# Designing a minibinder against ferrous iron transport protein A

The binder covers an exposed strand of ferrous iron transport protein A from a Saprospiraceae bacterium, together with neighboring loops and a helical patch of hydrophobic and charged side chains.

Target sequence: MNLPKTLDSLQPGQSAYVSVLNENKFTCKLMNLGIMPKTKVTMVRKSPFGGAFYIKIDNIQMAMRESEANTIFIQDIV

Starting binder, 81 residues: MLTEREMMLRVARKVREIWRKLLGEGYDVELIESEELIAVRVINKSTGEKFIMLNPYYVMKEAGVDLDSEEAIVRYSAEQL

Predicted structure:
């Protein structure tokens, strides 16, 4: 049994599927933006000056803080 | 004395302003404001491509940006485009 992986563990170019979103006010908003269980996400980059973690879903790129990426669980890294 | 939420909104509005100026009329730049989330969304009108920065205040705070310096906020914001 491995510890669950989070979105911030992805390297640029890697994709994964969102596995579980904790139910809270922030994750409800993410679902409205299209981030929900089984959504395929692709890591794009981290900001060169820190702070921002970039992912892509279809034609949408999103930047979030790395500490938020650490709360989004993923599976099936490809 | 501003609350943390008021600071979050102030930074997000500033990011929206900066990005509107830099990108011009070919782009929509909107503030997303709800109880749970403050974000800035860019839409390329011609392609439909979108870019969304979630909670710019915290992104910049974790990056060590001097949030009292307008120049620092402008520089960081521009670099994300």
């Amino acid at each position: 049994m491995n510890l669950p992986k989070t979105l911030d563990s992805l390297q640029p170019g890697q994709s994964a599927y969102v596995s579980v979103l904790n139910e809270n006010k922030f994750t409800c908003k993410l679902m409205n933006l299209g981030i929900m269980p089984k959504t395929k996400v692709t890591m794009v980059r981290k900001s060169p000056f820190g702070g921002a973690f970039y992912i892509k879903i279809d034609n949408i790129q999103m930047a979030m803080r790395e500490s938020e990426a650490n709360t989004i669980f993923i599976q099936d890294i490809v | 004395m501003l609350t943390e939420r008021e600071m979050m909104l102030r930074v997000a509005r500033k990011v929206r302003e900066i990005w509107r100026k830099l990108l011009g009329e070919g782009y929509d730049v909107e503030l997303i404001e709800s109880e749970e989330l403050i974000a800035v969304r860019v839409i390329n009108k011609s392609t439909g491509e979108k870019f969304i920065m979630l909670n710019p205040y915290y992104v910049m705070k974790e990056a060590g940006v001097d949030l009292d310096s307008e120049e620092a906020i402008v520089r960081y914001s521009a670099e994300q485009l």

The binder's third strand pairs with the target through backbone hydrogen bonds to target Asn59, Gln61 and Ala63. All structures and effects on binding here are computed, not measured, and reflect a prediction model's assessment of the interface. Each trial mutates the best design so far and is compared with it.

## Q80L

What happens when leucine replaces Gln80 in the binder's third helix?

Predicted binding improves greatly, and Q80L is carried forward. The glutamine hydrogen bonds to target Tyr54, and the leucine also bonds to that residue, through its backbone. A polar side chain thus seems unnecessary, and a nonpolar one may better suit the surroundings of the aromatic ring.

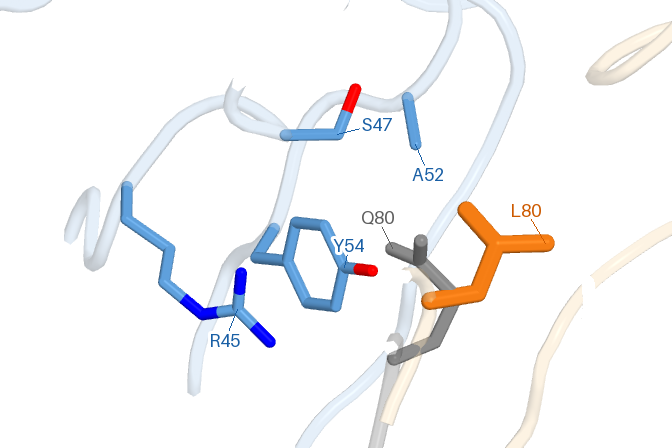
Q80L, with the old side chain gray, the new one orange, and target Arg45, Ser47, Ala52 and Tyr54 blue. Each close-up shows one of several predicted models, with close polar atoms joined by dashes; only those that persist from model to model count as bonds in the text.

## M53Y

How does tyrosine fare in place of Met53, on the binder's third strand?

The calculation strongly disfavors it, so methionine stays. Met53 rests against target Ala63, whereas the variant cannot be placed reliably on the target. A rigid ring may not fit where a flexible chain does.

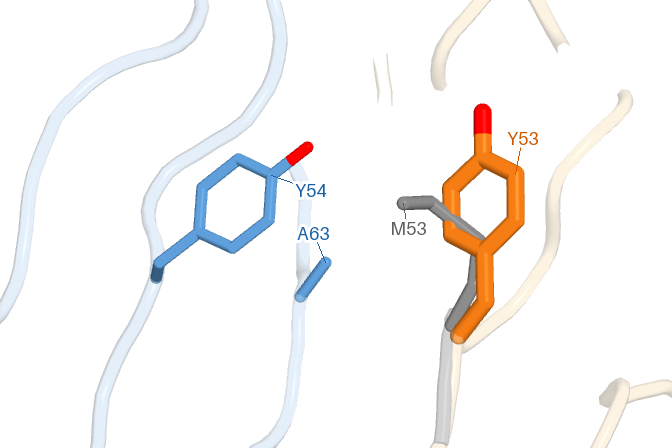
M53Y beside target Tyr54 and Ala63.

## L54K

What does lysine do at the binder's next strand position, Leu54?

Predicted binding falls sharply, and leucine is retained. Both residues touch target Met64 and share backbone hydrogen bonding with target Ala63. Lysine adds contact with target Leu33 and a salt bridge to target Glu68, while binder Leu37 loses target Lys29. Placing a charge among hydrophobic residues probably costs more than the salt bridge repays.

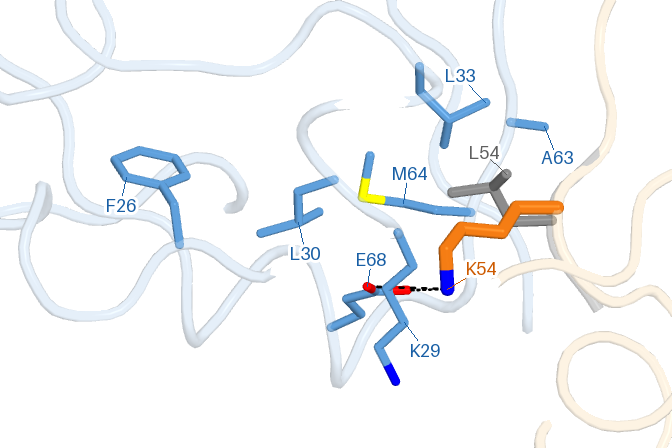
L54K among target residues including Leu33, Met64 and Glu68.

## S34D

What follows when Ser34, in the binder's first strand, becomes aspartate?

Predicted binding is improved, and S34D joins Q80L. Serine's hydrogen bond to target Lys29 gives way to a salt bridge and packing with the same lysine. The likely benefit is a complementary charge at a position that already makes a polar contact.

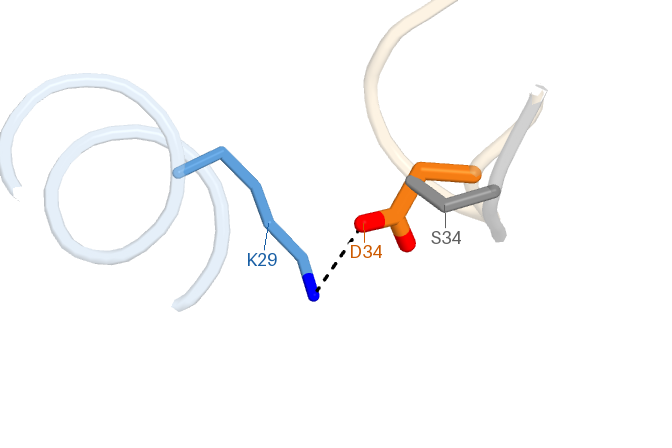
S34D beside target Lys29.

## E36D

Does shortening the binder's loop residue Glu36 to aspartate matter?

Predicted binding is essentially unchanged, so glutamate remains. Either acid lies against target Lys25, which suggests that this contact does not depend on the extra reach of glutamate.

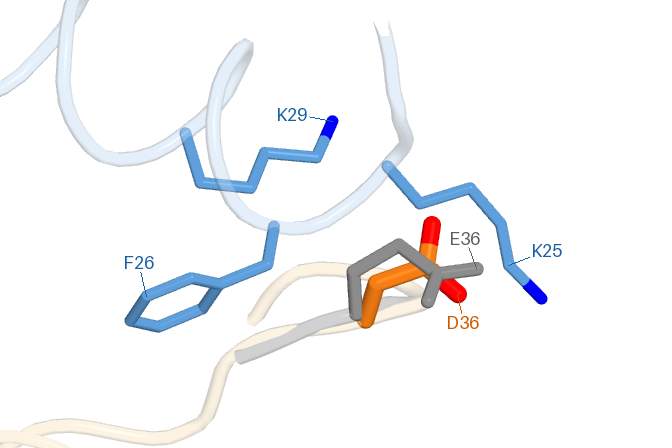
E36D with target Lys25, Phe26 and Lys29.

## V59T

How does threonine compare with Val59 in the binder's second helix?

The calculation has no clear preference, and valine stays. Valine touches target Gly51, Ala52 and Arg65, while the similarly shaped but more polar threonine keeps only Gly51. Binder Met53 also loses target Ala63, but new contacts, including binder Leu80 against target Tyr54, may compensate.

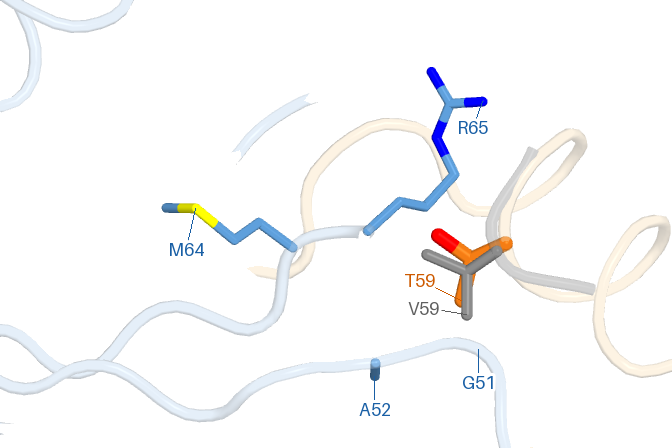
V59T with target Gly51, Ala52, Met64 and Arg65.

## K14R

What comes of exchanging Lys14 for arginine in the binder's first helix?

Predicted binding stays about level, and the mutation is not kept. Neither side chain makes a consistent contact with the target, and both are positive, so the interface probably registers little difference.

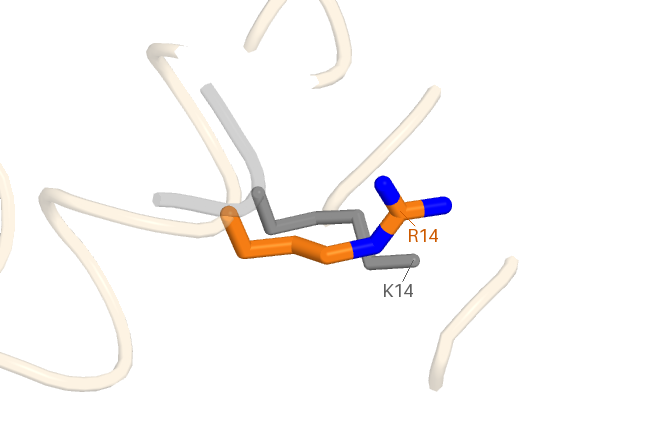
K14R, with no target residue near enough to draw.

## L54V

What happens when binder Leu54 becomes the smaller valine?

Predicted binding is reduced, so leucine stays. Valine keeps the backbone bond to target Ala63 and the contact with target Met64, and it also touches target Phe26. However, binder Asn55 loses its hydrogen bond to target Glu68. That loss, or poorer filling of the hydrophobic site by a shorter side chain, may explain the decline.

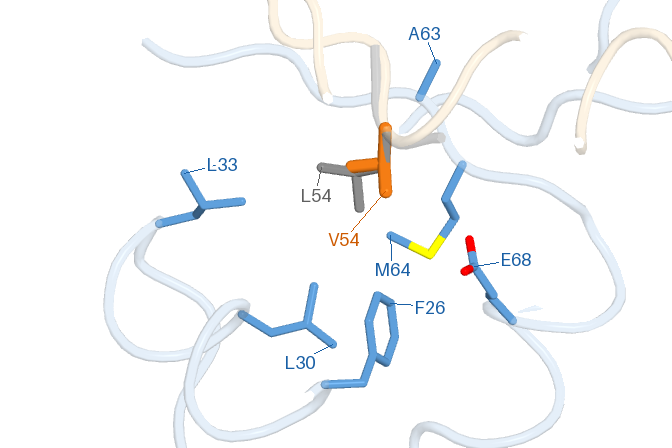
L54V among target residues including Phe26, Met64 and Glu68.

## L37S

How does serine fare in place of Leu37, on the binder's second strand?

It is disfavored by the calculation and set aside. Leucine only grazes target Lys29 and Leu33. Serine hydrogen bonds to that lysine, but binder Asp34 stops packing against it, and binder Ile52 loses target Ile60. Even a lightly engaged hydrophobic residue may help seat its neighbors.

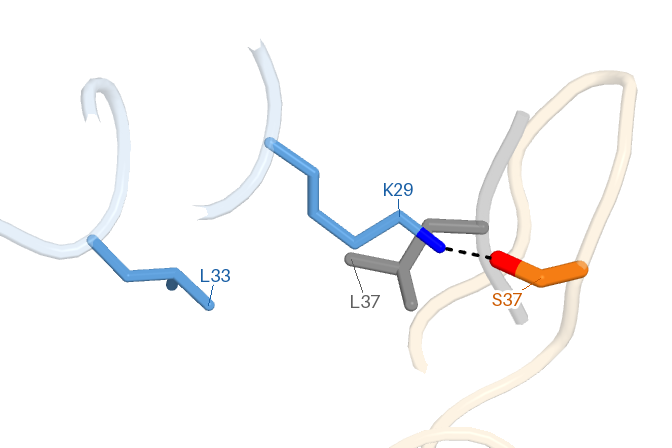
L37S beside target Lys29 and Leu33.

## K50I

What does isoleucine do in place of Lys50, on the binder's third strand?

It greatly reduces predicted binding, and lysine is retained. Lys50 pairs its backbone with target Asn59 and Gln61 and lies against target Ile60. The variant has no dependable predicted placement. Isoleucine could in principle make the same backbone bonds, so the contacts leave the cause unclear.

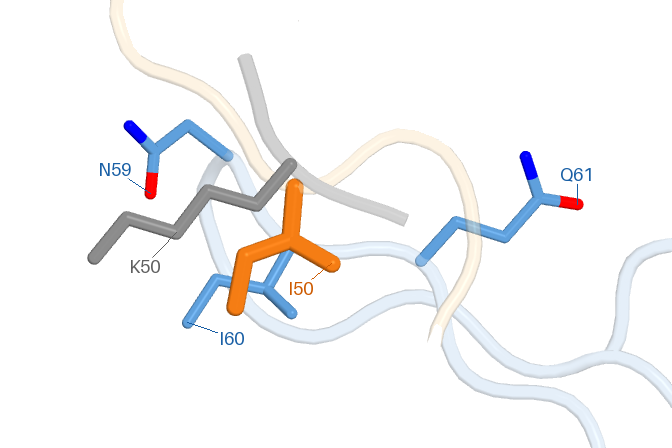
K50I laid onto the earlier design's pose, with target Asn59, Ile60 and Gln61.

## E79K

Does reversing the charge of Glu79, in the binder's third helix, make a difference?

Lysine leaves predicted binding about the same, so glutamate stays. Both lean on target Phe49, probably through the hydrocarbon part of the side chain, which would explain why the sign of the charge matters little.

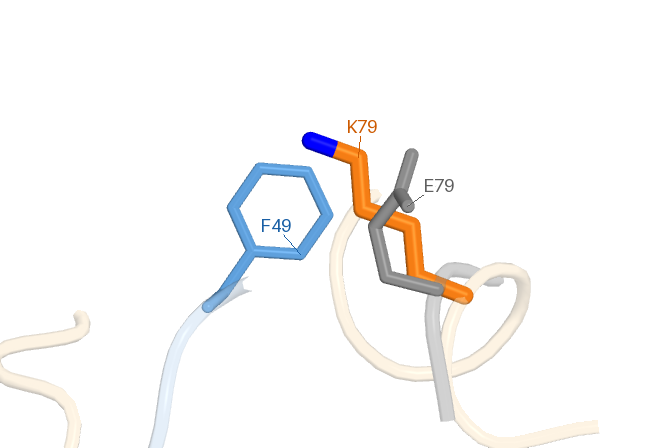
E79K beside target Phe49.

## M53E

What follows when binder Met53 becomes glutamate?

Predicted binding drops steeply, and methionine remains. In place of a complex with Met53 against target Ala63, the prediction gives no reliable arrangement. Since tyrosine fares similarly, the position may need a side chain that is both nonpolar and flexible, perhaps partly for the binder's own fold.

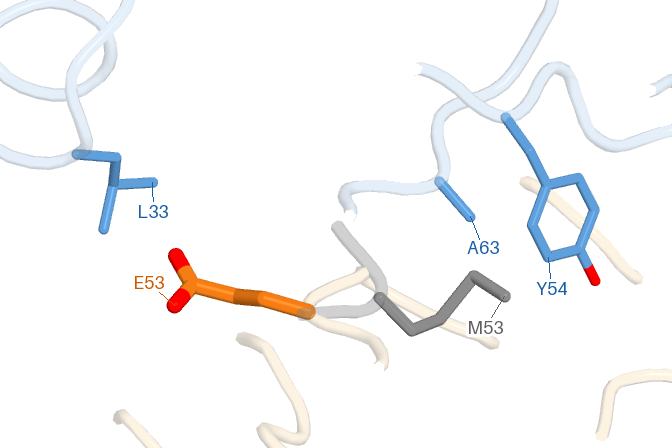
M53E laid onto the earlier design's pose, with target Leu33, Tyr54 and Ala63.

## N55H

How does histidine compare with the binder's loop residue Asn55?

Predicted binding is effectively unchanged, and asparagine is kept. Histidine preserves the hydrogen bond to target Glu68 and adds contact with target Phe26, while binder Glu79 loses target Phe49. The gains and losses appear to balance.

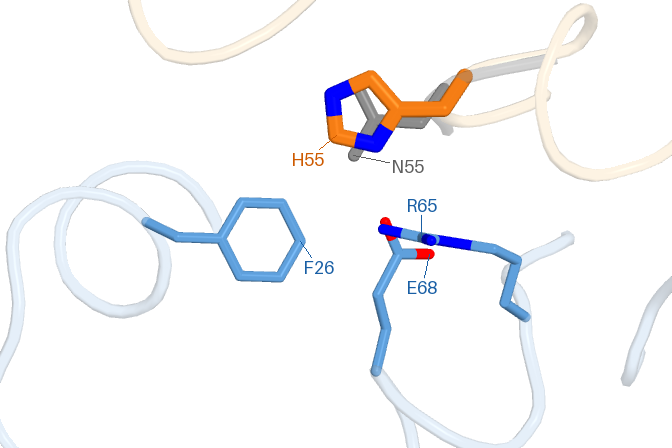
N55H with target Phe26, Arg65 and Glu68.

## V59E

What happens when glutamate replaces binder Val59?

The mutation is strongly disfavored by the calculation and is dropped. Of valine's target partners, Gly51, Ala52 and Arg65, glutamate keeps only Ala52 and forms no salt bridge with the arginine. Binder Tyr76 also loses its hydrogen bond to the backbone of target Gly50. Threonine sheds contacts here without penalty, so a partly buried charge is the likelier problem.

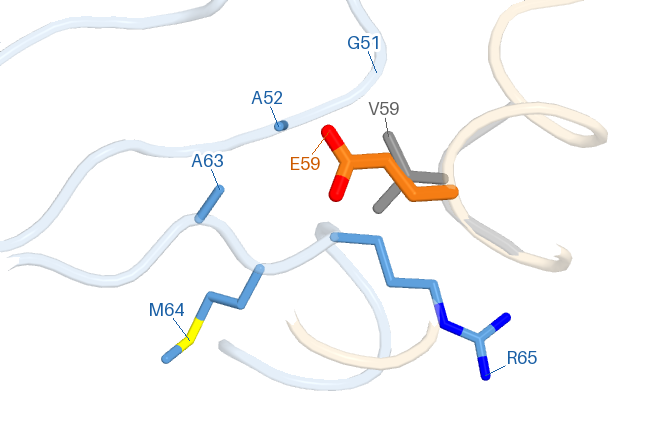
V59E among target residues including Gly51, Ala52 and Arg65.

## L54W

How does tryptophan fare at binder Leu54?

Predicted binding holds about steady, so leucine stays. Tryptophan keeps the backbone bond to target Ala63 and trades target Met64 for target Phe26, Lys29, Leu30, Leu33 and Met62. Meanwhile binder Asp34, Ile52 and Val59 each lose some packing. The site seems to accept a large ring, but at its neighbors' expense.

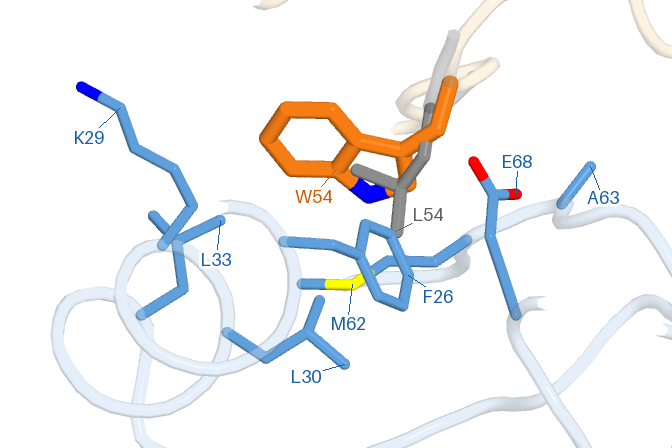
L54W among target residues including Phe26, Leu30, Leu33 and Met62.

## L81E

What comes of changing the binder's C-terminal Leu81 to glutamate?

Predicted binding is greatly reduced, and leucine is retained. Leu81 only brushes target Arg45, and glutamate finds no lasting partner on the target. Next door, binder Leu80 loses its backbone hydrogen bond to target Tyr54. Leu81 may help position the end of the helix, since its own slight contact hardly explains so large an effect.

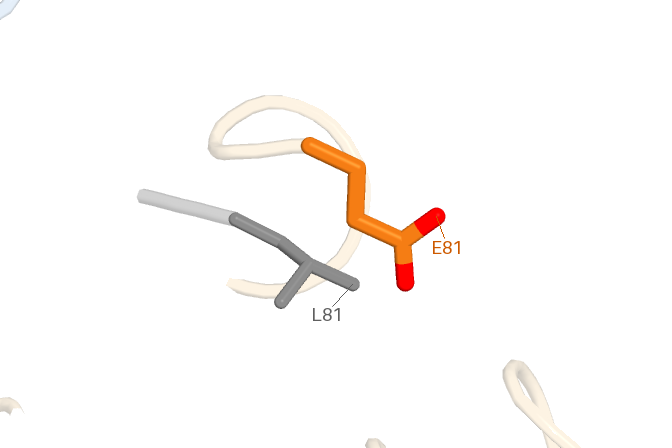
L81E, with no target residue near enough to draw.

## V59M

What does methionine do in place of binder Val59?

The calculation favors it, and V59M joins Q80L and S34D. Methionine keeps target Gly51, Ala52 and Arg65 and extends to target Ala63 and Met64. Binder Leu80 gains packing with target Tyr54 and Ala63, and binder Ile52 with target Leu33, although binder Met53 loses target Ala63. A longer, uncharged chain probably fills this space more completely.

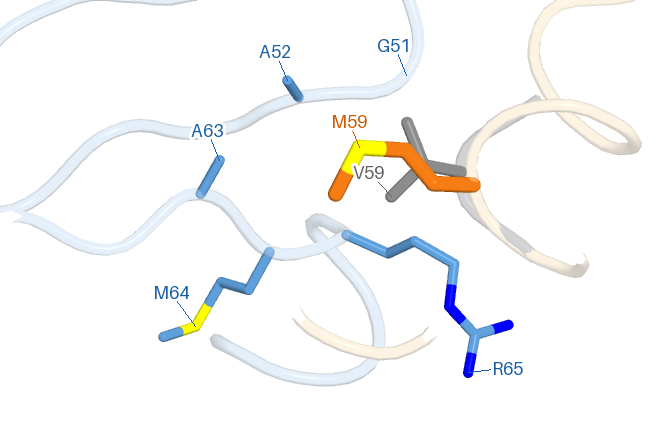
V59M with target Gly51, Ala52, Ala63, Met64 and Arg65.

## L54K alongside Met59

How does lysine fare at binder Leu54 now that the design carries Met59?

Predicted binding again falls sharply, and leucine stays. Lysine forms a salt bridge with target Glu68 and touches target Leu30 and Leu33 instead of Met64. Binder Asp34 also loses its salt bridge to target Lys29. The same outcome in both backgrounds supports the inference that a charge suits this hydrophobic site poorly.

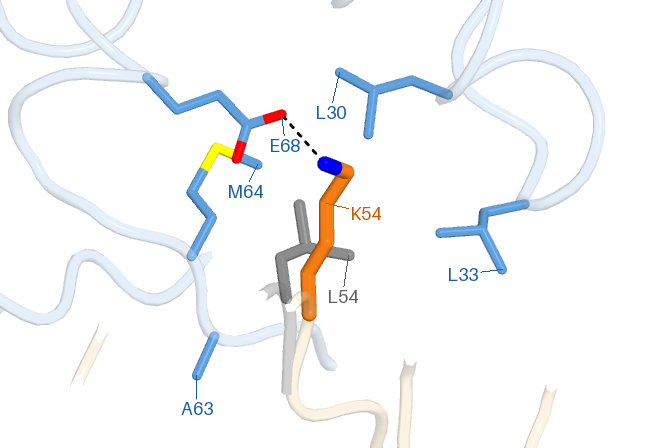
L54K among target residues including Leu30, Leu33 and Glu68.

## L80M

What happens when methionine replaces binder Leu80?

Predicted binding is about the same, so leucine is kept. Methionine preserves the backbone hydrogen bond and packing with target Tyr54 but loses target Ala63. Either nonpolar side chain appears adequate beside the tyrosine.

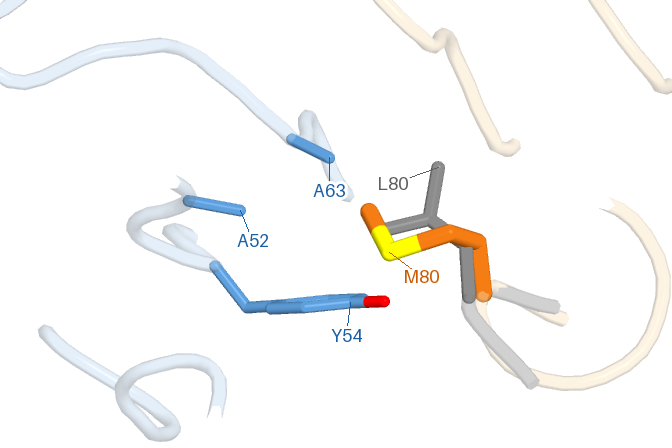
L80M with target Ala52, Tyr54 and Ala63.

## The resulting design

The best design overall carries S34D, V59M and Q80L. Its predicted binding is greatly improved over the start, and its interface is modelled with confidence.

Final binder: MLTEREMMLRVARKVREIWRKLLGEGYDVELIEDEELIAVRVINKSTGEKFIMLNPYYMMKEAGVDLDSEEAIVRYSAELL

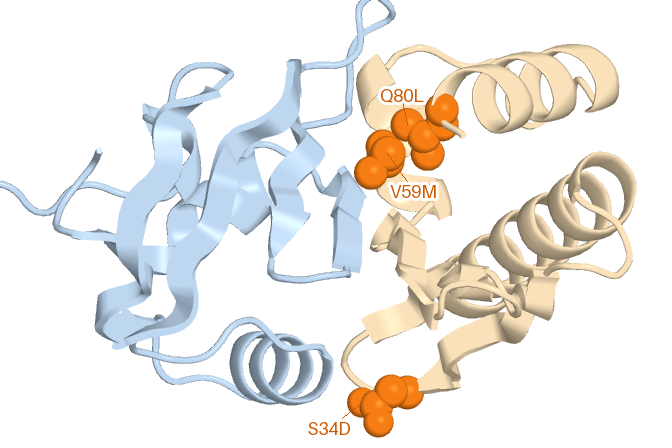
The whole complex, with the target pale blue, the binder pale orange, and the side chains from S34D, V59M and Q80L as orange spheres.

## What this target wants from a binder

The predictions favor a strand that pairs with target Asn59, Gln61 and Ala63, flanked by hydrophobic packing. Binder Phe51 covers target Tyr54, and binder Ile52 meets target Leu33, Ile60 and Met62. Binder position 54 suits leucine or tryptophan better than the smaller valine. Methionine is the best residue tried at binder position 59, while leucine or methionine serves at position 80.

Around this core, the calculation favors aspartate at binder position 34, opposite target Lys29. Binder positions 36, 55 and 79 tolerate the substitutions tried, each of which keeps the original target partner.

The predictions argue against lysine at binder position 54 and glutamate at 53, 59 or 81, even where an opposite charge lies nearby. They also favor keeping binder Leu37, Lys50, Met53 and Leu81, whose importance is greater than their side-chain contacts with the target would suggest.